The target is a DUF309 domain-containing protein from an unclassified Mesorhizobium.

Target sequence: MTIALAEALGSDVFRWGIDLFNHGYYWEAHEAWEPLWHAAKRSTQHRLFFKGLILLAAAGVKIREGKRVAAVRHATKAAALFRQVVTMPSRLFETALGMTPAALAEYAEAAVTSRVVLPEPKPDQPEPVFDFILAPKFESV

Starting minibinder sequence: SAEAERQKKELLAQLDALKAEAEKQGSPRVIFQSIERTREAVEHGQFEYARRLIGLIRGHLEANA

Every structure and binding outcome here is a computed prediction, and nothing has been measured.

## Mutant 1: H60I

The starting design is the first reference. Its H60, in helix 3, only grazes target E127 and P128. For H60I, the predicted classification is affinity-enhancing, and this mutant becomes the reference.

I60 rests against target H23, P126 and P128. Binder I31 also reaches P128, while binder A63 loses its packing with target Q125. A branched hydrocarbon probably suits these proline rings better than a polar imidazole does.

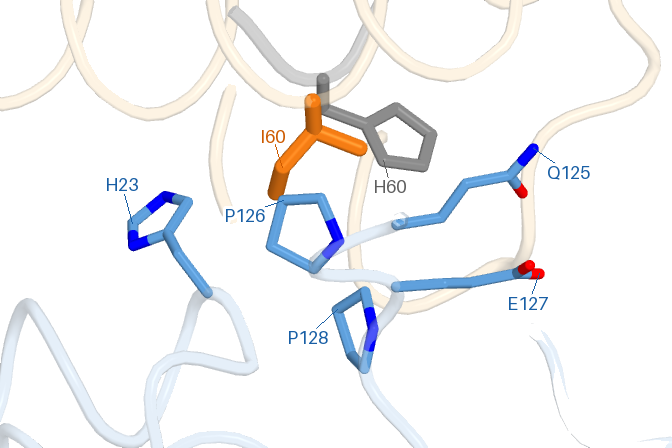
H60I near target H23, P126 and P128, with the old side chain gray, the new one orange and target residues blue. These views use one predicted model apiece and draw its polar contacts as dashes; the description keeps to bonds found in a majority of the models.

## Mutant 2: V30A, H44Y, Q46H

In binder helix 2, V30 touches target P128, D131, F132 and I133, and H44 touches target F138 and S140. Binder Q46, in the following loop, also meets F138. I'd flag this trio as predicted to bind far tighter than the reference, and all three edits carry forward.

A30 keeps only P128. Y44 lies along target F138, E139 and S140 and makes a backbone-to-backbone hydrogen bond with V141, while H46 contacts F138 and V141 and bonds to the E139 backbone. Binder Q33 gains a bond to the target I133 backbone. A better hold on the target's terminal loop may explain the gain, but no single edit can take the credit.

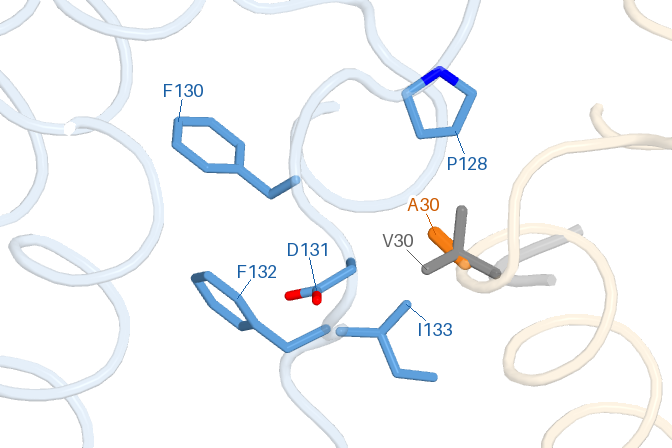
V30A beside target P128, D131, F132 and I133.

## Mutant 3: R37G

Binder R37, in helix 2, lies across target I133, A135, P136 and F138 and hydrogen-bonds to the P136 backbone. It seems that R37G, placed in the reference, is highly unfavorable to predicted binding, so it is dropped.

No reliable binding arrangement emerges. Glycine removes a side chain spanning much of the target loop and can also destabilize a helix, and either could contribute.

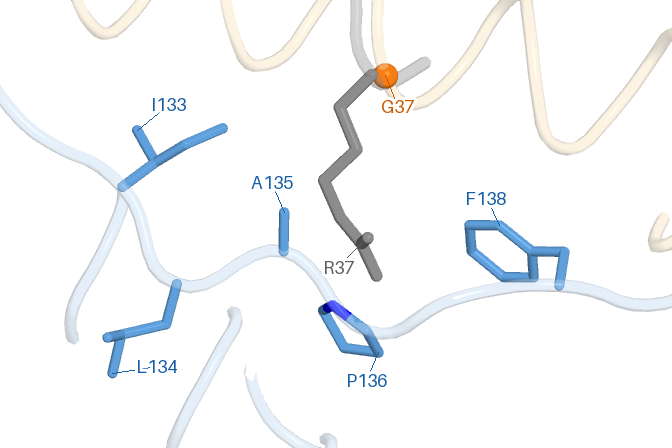
R37G with target I133, A135, P136 and F138.

## Mutant 4: R37Y

This edit puts an aromatic ring in place of the same arginine, over target I133, A135, P136 and F138. The computed classification for R37Y is affinity-enhancing, and it joins the reference.

Y37 retains those contacts and the bond to the P136 backbone. Both it and binder Y49 now hydrogen-bond to target R15. The ring plausibly fits this largely nonpolar patch well, and its hydroxyl can accept a hydrogen bond from R15, which an arginine side chain cannot.

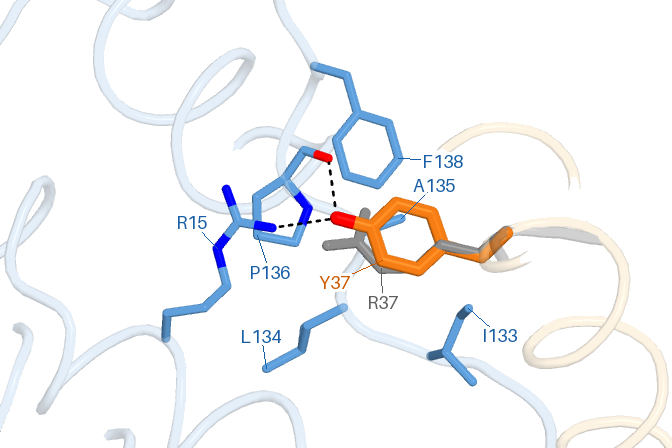
R37Y among target R15, I133, P136 and F138.

## Mutant 5: A30Q

Binder A30, early in helix 2, touches only target P128. A30Q gets flagged as probably looser than the reference in the prediction, so alanine stays.

Q30 reaches target P128, F130, D131 and I133 and hydrogen-bonds to the F130 backbone, so the contacts alone don't explain the loss. Confining a long, polar side chain here may cost more than it returns.

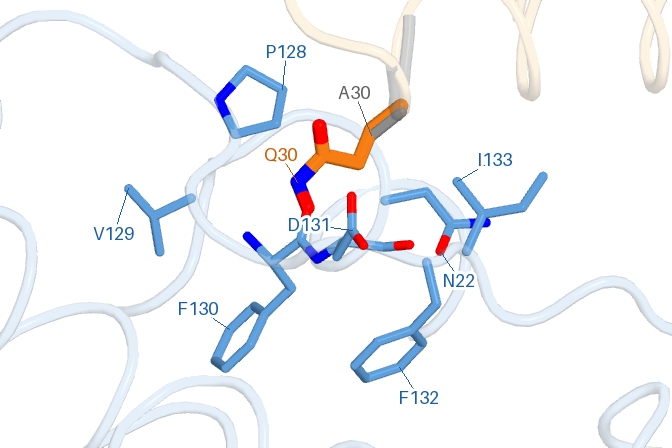
A30Q with target P128, F130, D131 and I133.

## Mutant 6: H46P

Binder loop residue H46 contacts target F138 and V141 and bonds to the E139 backbone. H46P appears inconsequential for predicted binding and is not kept.

P46 has no lasting target contact, and binder Y44 loses its hold on target E139, S140 and V141. That suggests the very end of the target chain contributes less than its contacts imply.

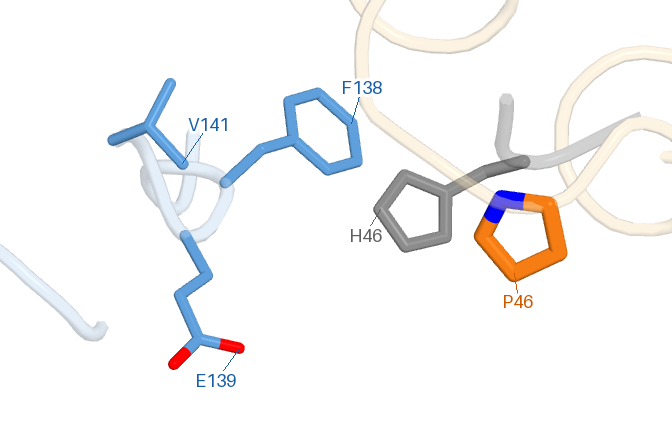
H46P near target F138, E139 and V141.

## Mutant 7: R29N

Binder R29, near the start of helix 2, only brushes target D131. R29N is classified as affinity-neutral in the prediction, leaving the reference unchanged.

N29 makes the same glancing contact. The arginine has no steady salt bridge in the reference, so its charge probably does little at the interface.

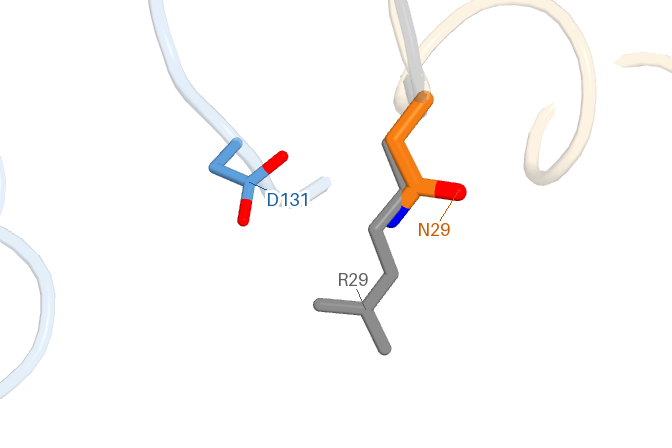
R29N next to target D131.

## Mutant 8: Q33R, I60V, A63H

Binder Q33, in helix 2, hydrogen-bonds to the backbones of target D131 and I133 and leans on F132 and I133. In helix 3, I60 touches target H23 and P126, while A63 touches target Q125 and bonds to it through its own backbone. I'd flag the set as probably indistinguishable from the reference in computed affinity, and it is left behind.

R33 loses just the I133 bond, V60 keeps both partners, and H63 shifts to P126. Largely preserved packing may explain the tie, though opposing effects could also cancel.

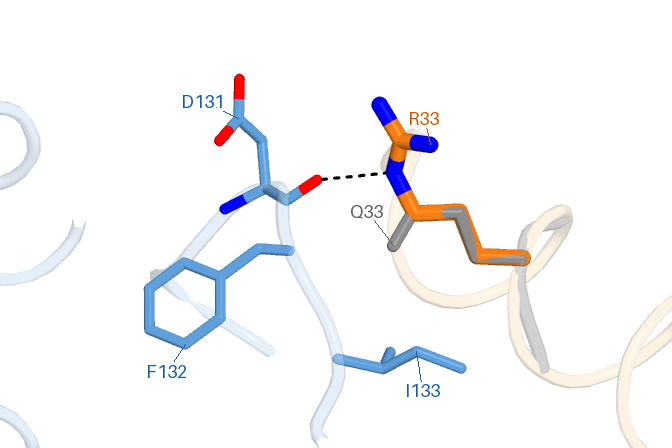
Q33R alongside target D131, F132 and I133.

## Mutant 9: S34D

Binder S34, in helix 2, sits against target H23 and hydrogen-bonds to it. Placed in the reference, S34D seems unfavorable to modelled binding, so serine stays.

D34 keeps both interactions, but binder Q33, R52 and L53 lose their packing with target F132, W16 and D19, respectively. A larger, charged group may be costly to bury here and may nudge both helices out of place.

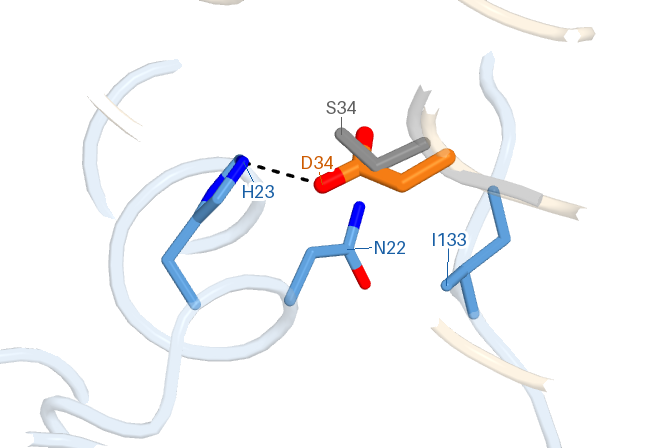
S34D with target N22, H23 and I133.

## Mutant 10: Q33G, S34E, E36D

All three edits are in binder helix 2, where Q33 bonds to the target backbone at D131 and I133, S34 bonds to target H23, and E36 has no regular target partner. The predicted classification is strongly affinity-reducing, and none is kept.

G33 only skims I133, and D36 stays out of contact. E34 bonds to target N22 and H23, and binder R29 gains a salt bridge with D131. Losing the glutamine's bonds and putting an acid at 34 plausibly outweigh these additions, though the effects can't be separated.

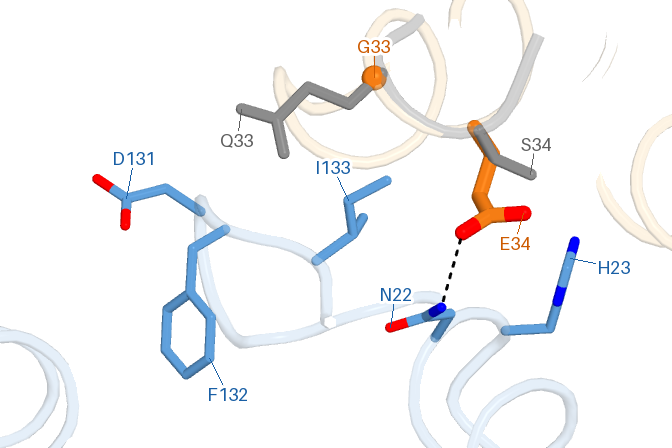
S34E and Q33G near target N22, H23, D131 and I133.

## Mutant 11: A30S, Y44H, I60H

Binder A30 touches target P128, Y44 follows the target from F138 to V141, and I60 meets target H23 and P126. The prediction flags this mutant as roughly level with the reference, which stays in place.

S30 makes only faint contacts, H44 keeps F138, and H60 meets P128. Undoing H60I might be expected to hurt, and the contacts don't show why it doesn't here. The isoleucine's advantage may depend on the surrounding sequence.

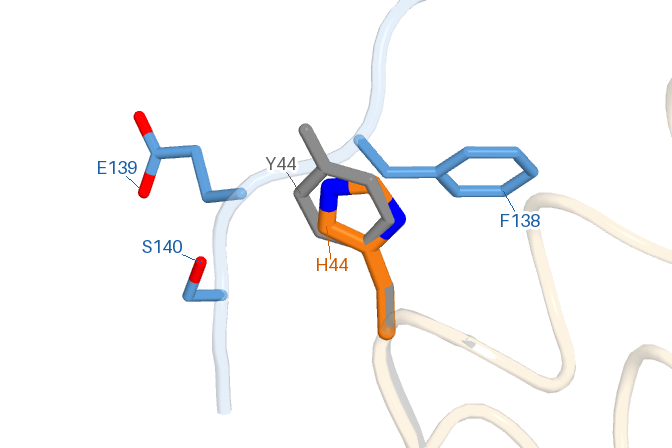
Y44H beside target F138, E139 and S140.

## Mutant 12: Q33N, Y37G, L56K

Binder Q33 holds the target backbone at D131 and I133, and Y37 links target R15 with the loop around P136. L56, in helix 3, rests on target D19 and H23. Together these edits seem highly unfavorable to predicted binding and are discarded.

The binder can't be placed with any certainty. Glycine at 37 is the obvious suspect given mutant 3, although the shorter side chain at 33 and the charge at 56 may add to the loss.

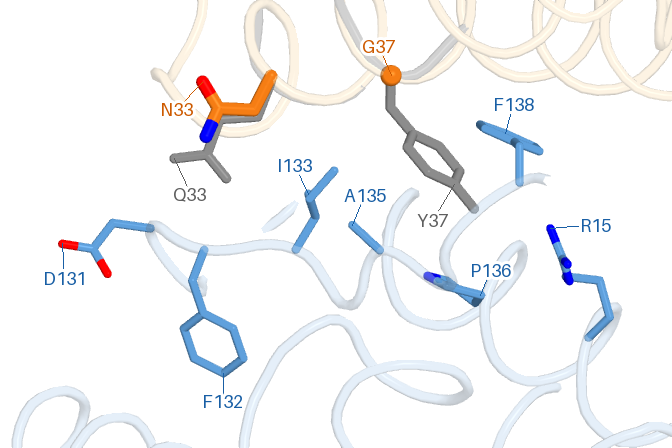
Y37G and Q33N laid onto the reference pose, with target R15, D131, I133, P136 and F138.

## Mutant 13: H46F

Here the binder loop histidine that touches target F138 and V141 and bonds to the E139 backbone becomes phenylalanine. The computed classification is affinity-neutral, so H46 remains.

F46 keeps only F138, and binder Y44 loses its backbone bond with V141. As with proline at this position, hydrogen bonds to the target's tip look dispensable.

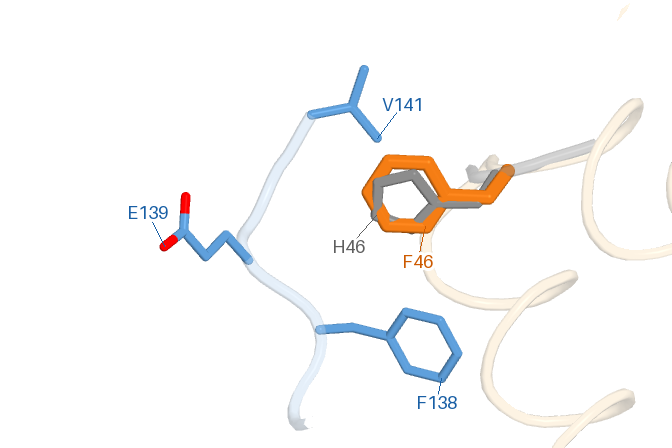
H46F with target F138, E139 and V141.

## Mutant 14: P28N, Y44E, I60P

Binder P28, in the loop before helix 2, touches target E127. Y44 lines target F138 through V141, and I60 contacts target H23 and P126. I'd flag this combination as about equal to the reference in predicted affinity, and it isn't adopted.

N28 touches target P128 and bonds to its backbone, E44 retains F138, and P60 makes only light contact. Binder L56 gains target W16 and Y25. New contacts may offset the lost ones, and a proline may be tolerable this late in helix 3.

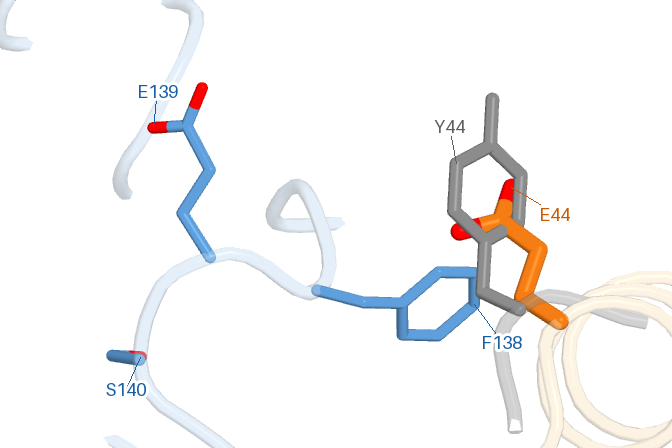
Y44E near target F138, E139 and S140.

## Mutant 15: Y37I, G45V, A63Y

Binder Y37 covers target I133, A135, P136 and F138 and bonds to R15. Loop residue G45 grazes target V141, and A63 meets target Q125. In the reference, these edits appear very unfavorable to computed binding, and they are rejected.

There is no dependable complex to inspect. Isoleucine lacks the reach and side-chain hydrogen bonding of both tyrosine and arginine, so hydrophobicity alone may not suffice at 37. Replacing a loop glycine with valine could also strain the binder's turn.

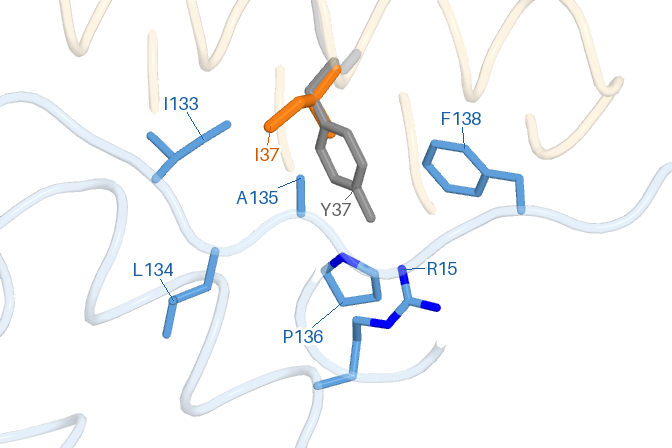
Y37I laid onto the reference pose, with target R15, I133, P136 and F138.

## Mutant 16: Y37R, H46F, I60H

Binder Y37 bridges target R15 and the P136 region, H46 sits by target F138 and V141, and I60 touches target H23 and P126. The predicted classification is sharply affinity-reducing, and the reference stands.

The binder docks differently: R37 forms a salt bridge with target E28 and touches W27, F46 meets target P123 and D124, and H60 meets target D12 and W16. Each of these binder residues is tolerated in an earlier design, so the size of the loss probably reflects the combination.

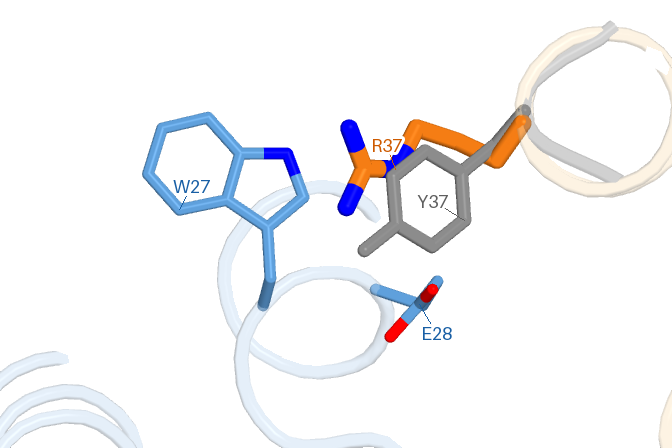
Y37R by target W27 and E28, with the reference binder laid onto the new pose.

## Mutant 17: P28N, A41W, L56N

Binder P28 touches target E127, A41 in helix 2 sits against target F138, and L56 rests on target D19 and H23. This set is flagged as far looser than the reference in the prediction and goes no further.

N28 moves to target D131, and N56 keeps only H23. W41 touches target R15 and F138, while binder Y37 loses F138. The bulky tryptophan may crowd the tyrosine, and asparagine offers less nonpolar surface than leucine, but neither edit is tested alone.

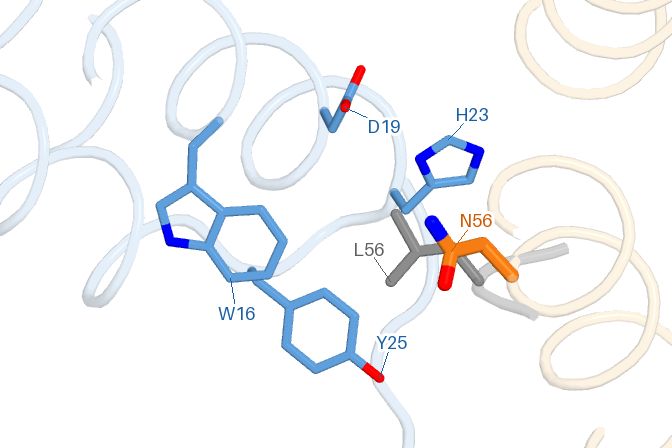
L56N among target W16, D19, H23 and Y25.

## Mutant 18: A30N, Q33L, Y44H

Binder A30 contacts target P128, Q33 bonds to the target backbone at D131 and I133, and Y44 runs along target F138 to V141. It seems these edits are unfavorable to predicted binding, so they are not kept.

N30 still touches P128, and H44 keeps F138 and the V141 backbone bond. L33 lies against target F132 and I133 but cannot make the glutamine's hydrogen bonds. That is a plausible cause, as is the larger polar residue at 30.

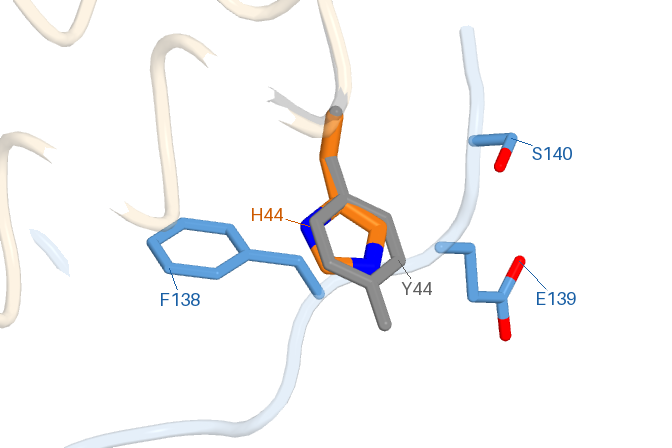
Y44H with target F138, E139 and S140.

## What this target wants

The best design overall is mutant 4, which carries V30A, R37Y, H44Y, Q46H and H60I and is predicted to bind far better than the start.

Final sequence: SAEAERQKKELLAQLDALKAEAEKQGSPRAIFQSIEYTREAVEYGHFEYARRLIGLIRGILEANA

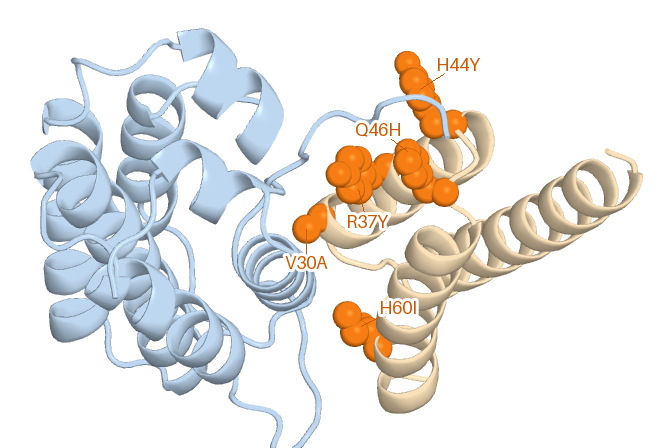
The final complex, with the target pale blue, the binder pale orange and side chains that differ from the start as orange spheres.

The predictions most clearly favor a long, hydrogen-bonding side chain at binder position 37. Tyrosine is the best of those tried, covering the target loop from I133 to F138 while reaching R15. They also favor serine over an acid at 34, facing target H23, and a small residue at 30, facing target P128. Combined edits suggest that 33 should hydrogen-bond to the target backbone, as glutamine and arginine do, and more tentatively that 41 should stay small and 56 nonpolar.

On binder helix 3, Y49 and R52 engage target D19, though neither is varied. Isoleucine at 60 is favored near target H23 and P126, with other residues tolerated in some combinations. Binder positions 29 and 46 are permissive, and 44 appears so too, with every residue tried there still touching target F138.

The changes to avoid are glycine at 37, acids at 34, glutamine at 30 and probably any side chain at 33 that cannot donate a hydrogen bond. Extra contacts alone do not assure better predicted binding.